Redesigning a minibinder against Ribonuclease P protein component 4

The target is Ribonuclease P protein component 4, with this sequence: MNAIMKYNDQYKVRMIAKERIEKLFRLASECYSRDPVLADRYVELARKIGMKCQVRIPKRFKMYFCKECNSFLVPGANSRIRNRPDGKGKVIITCLKCETIKRYPMNREKIQRKKDFIE

The starting binder has this sequence: QEEEEGELEEDERENIEEGIRGLRMARRAVARGEREQYDSIFDFIEFVIRFHVKDKRFARRRRRILDELKRMRGADRREFLRFIDDLIRHLRRQ

Computed backbone of the complex, before any changes:
Amino acid sequence: MNAIMKYNDQYKVRMIAKERIEKLFRLASECYSRDPVLADRYVELARKIGMKCQVRIPKRFKMYFCKECNSFLVPGANSRIRNRPDGKGKVIITCLKCETIKRYPMNREKIQRKKDFIE
Amino acid sequence: QEEEEGELEEDERENIEEGIRGLRMARRAVARGEREQYDSIFDFIEFVIRFHVKDKRFARRRRRILDELKRMRGADRREFLRFIDDLIRHLRRQ
Repeated sequence: MNAIMKYNDQYKVRMIAKERIEKLFRLASECYSRDPVLADRYVELARKIGMKCQVRIPKRFKMYFCKECNSFLVPGANSRIRNRPDGKGKVIITCLKCETIKRYPMNREKIQRKKDFIE
Repeated sequence: QEEEEGELEEDERENIEEGIRGLRMARRAVARGEREQYDSIFDFIEFVIRFHVKDKRFARRRRRILDELKRMRGADRREFLRFIDDLIRHLRRQ
């Protein structure tokens, strides 16, 4: 019965994969202004690693890419952010390339801090 | 502001709790005297320490914990169990 060895090996793989995914999103953020096509490729690679290693993209990166077209999303540049007037409702993010709409349960201050991660 | 930090901390918390589950499985094996698993247990504990014991100000704290882990090879089972419990406590308080 070697369930501990199997669990521990899979845990190591998942942690390393999550670290590489984070690095890829940082690289995408750093290169977007000069080479947005390369930024999209970093997102594509991060998603491939997640699928291969059975690791979800960390929650803090969910709003920085479009699930439909793999675009790296920069609010104000290639995505639009809208909210309801009270500021406590869901926030709507639209990918301007493919017009996909996603709703997030967060306010404007949360969105601004996630923008600050990107630059 | 606090909410963004909470989300980053939440992801990190989930990673740490996954590691703690592995430490608890290792603890159970040590408590049962399953010495044939010790090599993999020590390898796993070392990985958890290297990945999750963060000390930006004092890089030597992680080194000291790793050195203590090496000494656990010669320690009795009760001492090793205490080491694992202390490590779990430390990880949850980070």

All structures and binding changes described here are computed predictions for each variant, not measurements.

The first variant is L8E+Q37E. In the starting design, the binder's Leu8, in its first helix, rests against the target's Arg60, while Gln37, in its second helix, only grazes the target's Asn2 and Ile4. Introducing the pair leaves predicted affinity essentially unchanged, so the starting design remains the running best. Glu8 still lies against Arg60, Glu37 hydrogen bonds to Asn2, and the binder's Glu3 gains a salt bridge to the target's Lys110. Glu8 also sits near the target's Glu22, and repulsion between these like charges may offset the gains.

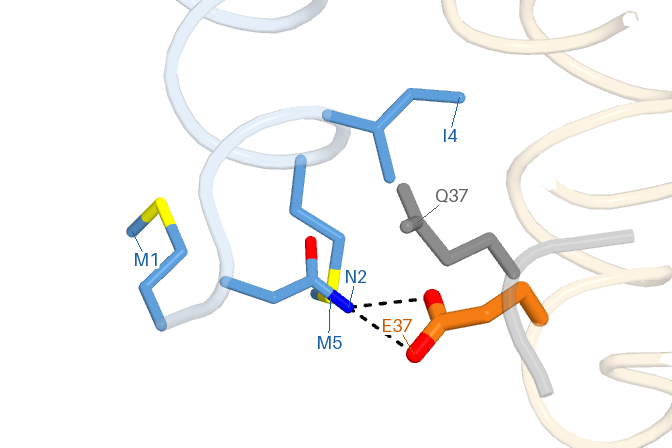
Q37E beside the target's Met1, Asn2, Ile4 and Met5, with the old side chain in gray, the new one in orange and target residues in blue. Throughout, dashed lines are the polar contacts of just the one model drawn; the text goes by what most predictions agree on, which may be fewer bonds.

G19Y replaces a glycine in the first helix that makes only glancing contact with the target's Tyr11. Following this replacement, the target is predicted to be bound far worse than by the running best. The variant has no dependable placement on the target, so there are no new contacts to read. Glycine has no side chain, and it probably lets the helix approach Tyr11 more closely than a bulky ring would allow.

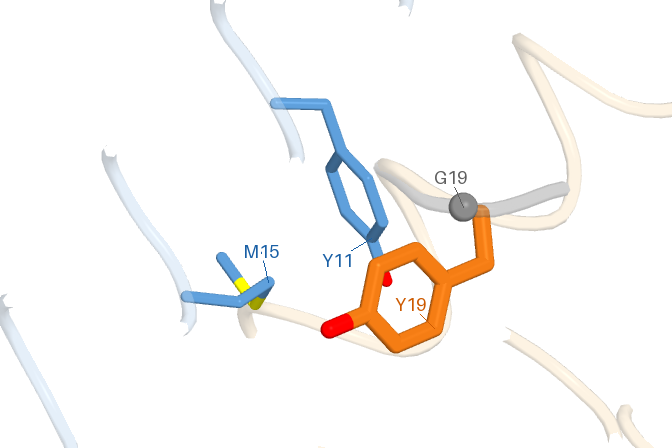
G19Y, laid onto the earlier design's pose, with the target's Tyr11 and Met15.

In E7R+I41L, the binder's Glu7 starts out brushing the target's Lys114, and its Ile41, in the second helix, brushes the target's Ile4. The predicted binding outcome, compared with the running best, is a loss. Leu41 remains just as peripheral, while Arg7 lies along the target's Lys59 and Arg60 and comes close to its Lys110. Adding positive charge to this basic patch is the likelier problem, although the two replacements are not tested apart. New salt bridges from the binder's Glu3 to Lys110, and from its Glu14 to the target's Arg56, do not rescue the variant.

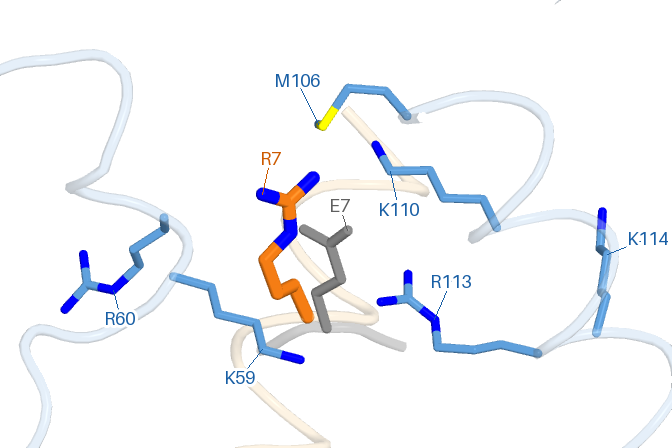
E7R with the target's Lys59, Arg60, Met106, Lys110, Arg113 and Lys114.

F47N changes a residue in the second helix whose ring lies against the target's Tyr11, Lys12, Met15 and Ile16. Introducing it increases predicted affinity, and this variant becomes the running best. Asn47 keeps contact with Lys12 and forms a hydrogen bond to the target's Asn8. Nearby, the binder's Ser40 gains a hydrogen bond to the target's Asn2, and its Phe51 settles against Tyr11. The smaller, polar side chain probably lets the helix seat more comfortably while finding a partner of its own. A large hydrophobic residue can touch a lot of surface without being the best fit.

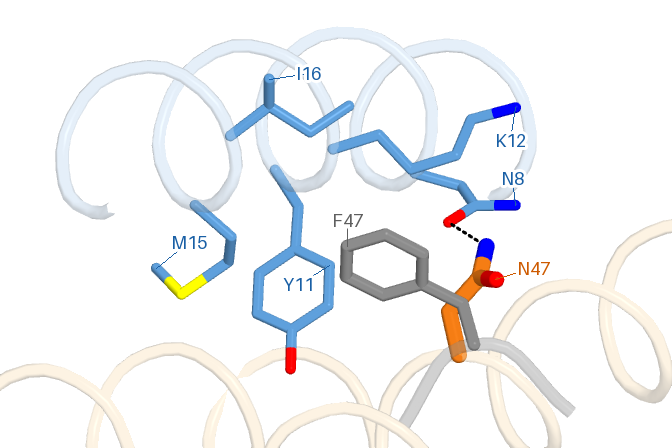
F47N with the target's Asn8, Tyr11, Lys12, Met15 and Ile16.

Next is D11N+S40T. The binder's Asp11, in the first helix, nestles against the target's Pro58 and Lys59 and hydrogen bonds to the Lys59 backbone. Its Ser40 hydrogen bonds to the target's Asn2 and touches Ile4. With these replacements, the target is expected to be bound far worse than by the running best, and no reliable pose emerges. Both changes look conservative, but asparagine removes a negative charge beside a basic loop, and threonine adds a methyl group at a close contact. Either or both could be responsible.

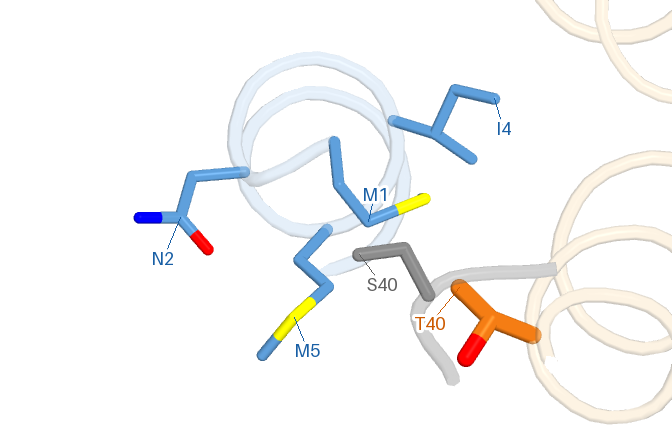
S40T with the target's Met1, Asn2, Ile4 and Met5.

E18Q+A26P alters the first helix in two places. The binder's Glu18 forms a salt bridge with the target's Arg14, leans on Tyr11 and makes a hydrogen bond involving the backbone with Tyr7. Its Ala26 just reaches the target's Ile4. Against the running best, the computed outcome is a large loss. Gln18 only skims its neighbors, and Pro26 remains marginal. The binder's Met25 also loses contact with Tyr7, as does its Gln37 with the target's Asn2. Glutamine cannot form the salt bridge, and proline tends to distort a helix because its backbone lacks an amide hydrogen, so both are plausible causes.

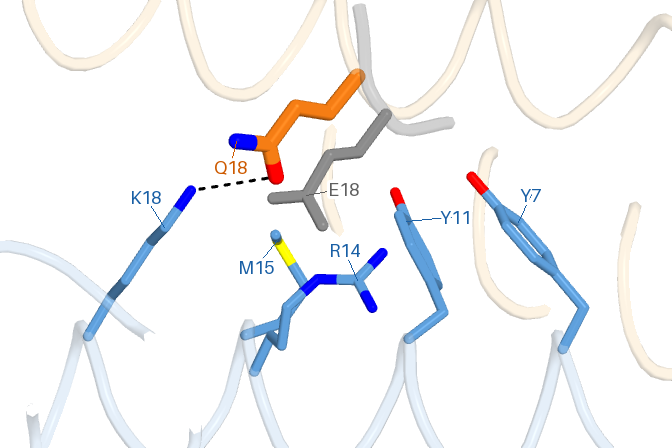
E18Q with the target's Tyr7, Tyr11, Arg14, Met15 and Lys18.

In E4T+L8Y, the binder's Glu4, early in the first helix, has only a faint contact with the target's Lys114, while Leu8 rests on the target's Arg60. Introducing these replacements leaves predicted affinity about where it was, and they are not kept. Thr4 grazes the target's Arg60 and Tyr64, and Tyr8 takes over the contact with Arg60. An aromatic ring can stack favorably on arginine, but here it seems to offer nothing beyond leucine.

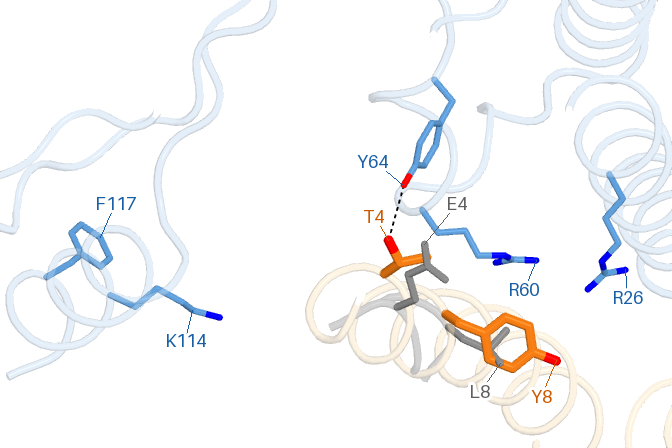
E4T+L8Y with the target's Arg26, Arg60, Tyr64, Lys114 and Phe117.

L8S changes the same leucine on its own, again at its contact with the target's Arg60. The target is predicted to be bound about as well as by the running best, which stays in place. Ser8 hardly reaches Arg60. Since glutamate, tyrosine and serine are all tolerated here, this contact probably contributes little.

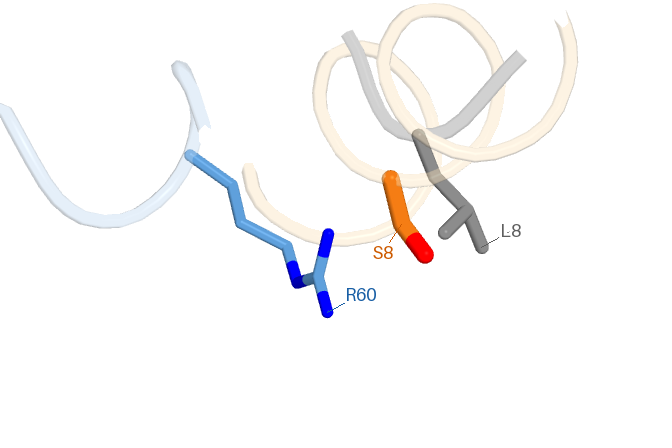
L8S with the target's Arg60.

D11Y+F51S replaces the binder's Asp11, which holds the target's loop at Pro58 and Lys59, and its Phe51, which covers the target's Tyr11, Lys12 and Met15 from the second helix. The predicted outcome relative to the running best is a loss. The binder's new Tyr11 lies against the target's Lys18, Arg56 and Pro58, without the hydrogen bond to the Lys59 backbone. Ser51 makes only slight contact with the target's Tyr11 and Met15. A polar anchor and a hydrophobic contact disappear together, and each may account for part of the decline.

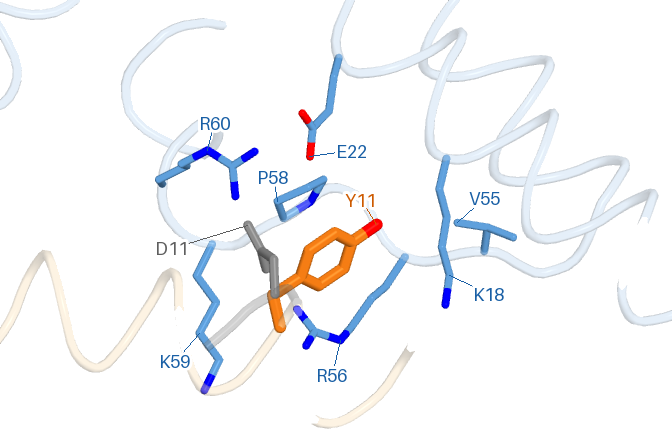
D11Y with the target's Lys18, Glu22, Val55, Arg56, Pro58, Lys59 and Arg60.

Q1M+E14H changes the binder's Gln1, at the start of the chain, and Glu14, in the first helix. Neither has a consistent contact with the target in the running best. Introducing the pair decreases predicted affinity. Met1 reaches an aromatic cluster formed by the target's Phe61, Tyr64, Phe72 and Phe117, while His14 just brushes the target's Lys18. These contacts do not explain the loss. One possibility is that the negative charge of Glu14 helps near so many basic residues even without a fixed partner.

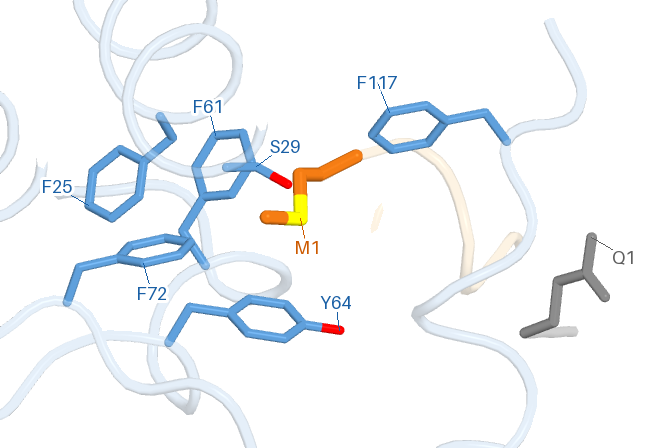
Q1M, with the old binder laid onto the new pose, beside the target's Phe25, Ser29, Phe61, Tyr64, Phe72 and Phe117.

N47Y replaces the binder's Asn47, which hydrogen bonds to the target's Asn8 and touches Lys12. Following this replacement, the target is expected to be bound far worse than by the running best. The prediction yields no trustworthy arrangement of the complex. Both phenylalanine and tyrosine fare worse than asparagine here, suggesting that the site suits a compact polar group. Tyrosine's extra hydroxyl may overfill a space that phenylalanine could still occupy.

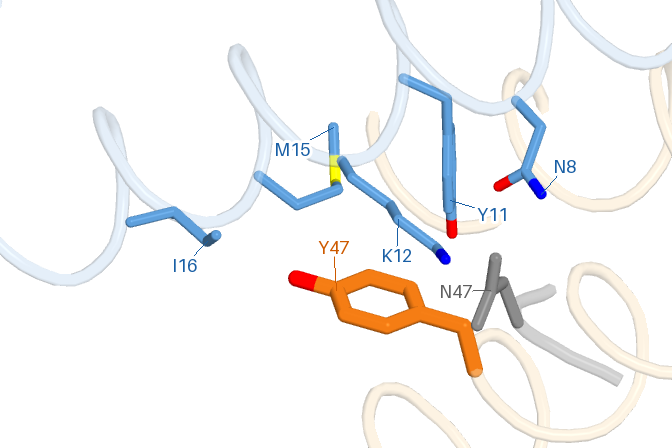
N47Y with the target's Asn8, Tyr11, Lys12, Met15 and Ile16.

F44W enlarges a ring in the binder's second helix that sits against the target's Tyr7, Asn8 and Tyr11. Measured against the running best, the predicted outcome is a large loss, and the binder's position on the target becomes uncertain. The likely reason is size: tryptophan's fused rings may not fit where the two helices meet.

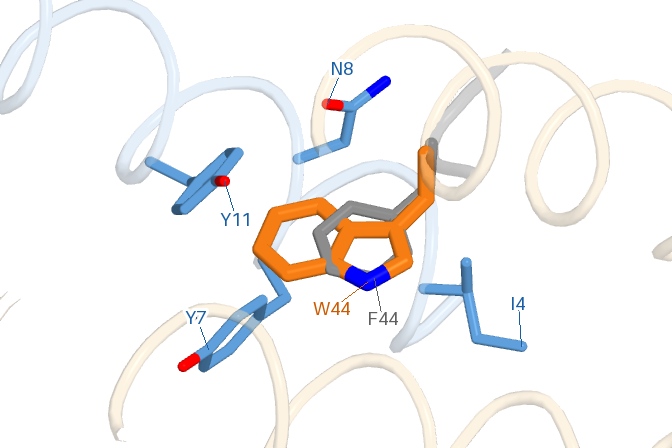
F44W, laid onto the earlier design's pose, with the target's Ile4, Tyr7, Asn8 and Tyr11.

In E2Y+D11W, the binder's Glu2 begins with a salt bridge to the target's Arg113, and Asp11 with its hold on the target's Pro58 and Lys59. Introducing these replacements lowers predicted affinity. The binder shifts, bringing Tyr2 against the target's Arg103 and Trp11 against its Gln54, Val55 and Arg56. The binder's Asn47 gains contact with the target's Tyr11, but Leu8 leaves Arg60 and Ser40 loses its hydrogen bond to Asn2. Every variant that replaces Asp11 fares worse, which points to a need for a short acidic side chain, though each also carries a second replacement.

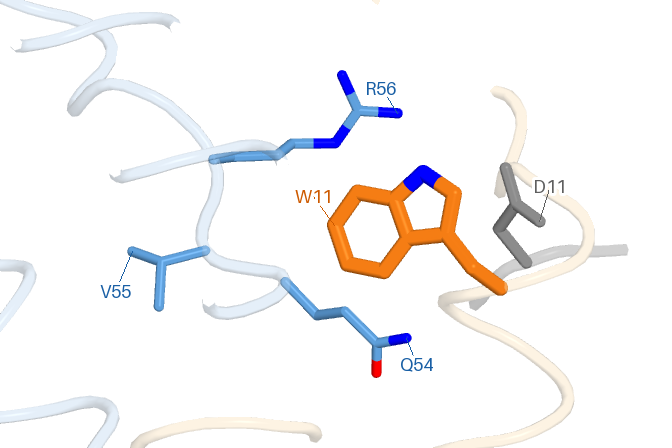
D11W, with the old binder laid onto the new pose, beside the target's Gln54, Val55 and Arg56.

E7F+F44I changes both helices. In the running best, the binder's Glu7 touches the target's Arg60 and forms salt bridges with Lys110 and Lys114, while Phe44 sits against the target's Tyr7, Asn8 and Tyr11. With this pair, the target is predicted to be bound better, and the variant becomes the running best. Phe7 gives up the salt bridges and lies along the target's Lys59 and Arg60. Ile44 contacts the target's Ile4, Tyr7 and Asn8, while the binder's Ile41 moves off Ile4. A smaller hydrophobic residue at position 44 may fit more easily, consistent with the tryptophan result, but the gain cannot be assigned to either replacement alone.

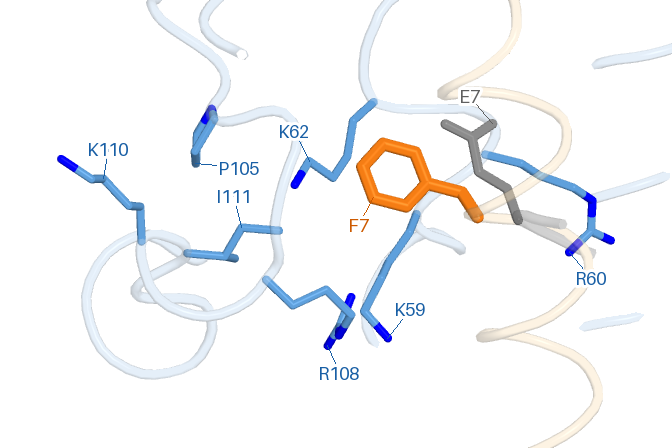
E7F with the target's Lys59, Arg60, Lys62, Pro105, Arg108, Lys110 and Ile111.

F7D+H52S replaces the binder's Phe7, lying along the target's Lys59 and Arg60, and His52, which hydrogen bonds to the target's Tyr11 from the second helix. The computed outcome against the running best is a gain, and both replacements are carried forward. Asp7 keeps the contacts with Lys59 and Arg60, Ser52 preserves the hydrogen bond, and the binder's Asn47 now touches Tyr11. Aspartate may suit the basic surroundings, although no salt bridge appears and the earlier phenylalanine shows that negative charge is not required. Serine may instead help by making the same bond with less bulk.

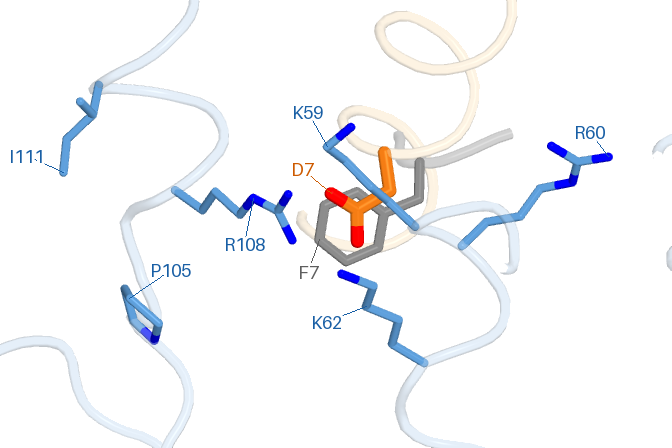
F7D with the target's Lys59, Arg60, Lys62, Pro105, Arg108 and Ile111.

E10Q neutralizes the binder's Glu10, a first-helix residue that rests against the target's Lys59 and forms a salt bridge with it. Introducing it leaves predicted affinity about the same, so the running best keeps its glutamate. Gln10 hydrogen bonds to Lys59, which seems an adequate substitute, perhaps because other acidic residues remain nearby.

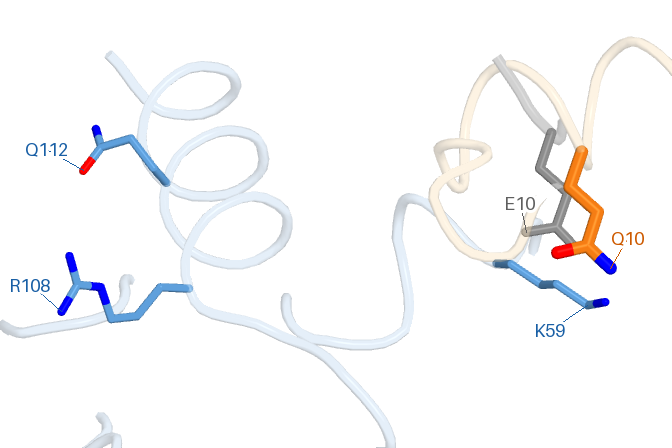
E10Q with the target's Lys59, Arg108 and Gln112.

The best design overall carries E7D+F44I+F47N+H52S relative to the start. It is predicted to bind far better than the starting design, with a confidently modelled interface. Its sequence is: QEEEEGDLEEDERENIEEGIRGLRMARRAVARGEREQYDSIFDIIENVIRFSVKDKRFARRRRRILDELKRMRGADRREFLRFIDDLIRHLRRQ

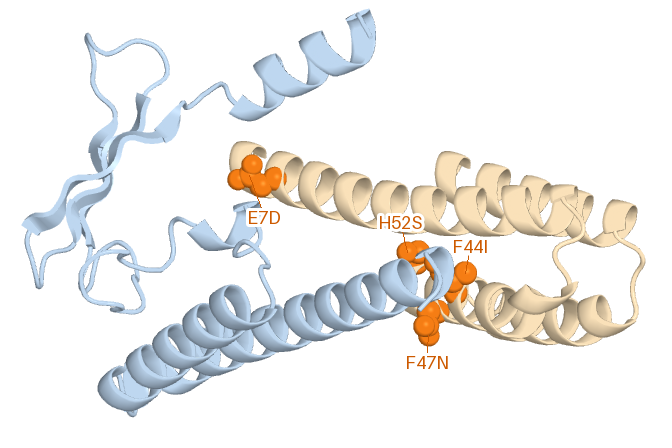
The whole final complex, with the target in pale blue, the binder in pale orange and the side chains that differ from the start as orange spheres.

The predictions favor a binder that engages two parts of this target. At the basic loop spanning the target's Arg56 to Arg60, they favor acidic side chains, especially the binder's Asp11, which in the final design bonds to the loop's backbone and forms a salt bridge with Arg60. The binder's Asp7, Glu10 and Glu14 surround it, though position 10 also accepts glutamine and position 8 tolerates varied side chains.

Along the target's N-terminal helix, the predictions favor a close fit around its Tyr11. That means keeping glycine at binder position 19, a moderate hydrophobic residue such as isoleucine at 44, asparagine at 47 and a hydrogen-bonding residue such as serine at 52. The binder's Met25 and Phe51 supply hydrophobic cover, Glu18 pairs with the target's Arg14 and Lys18, and Ser40 bonds to its Asn2. The clearest things to avoid are tyrosine at 19 or 47 and tryptophan at 44. Paired replacements also argue, less directly, against arginine at 7, proline at 26, losing the negative charge at 11, 14 or 18, and changing Ser40 or Phe51.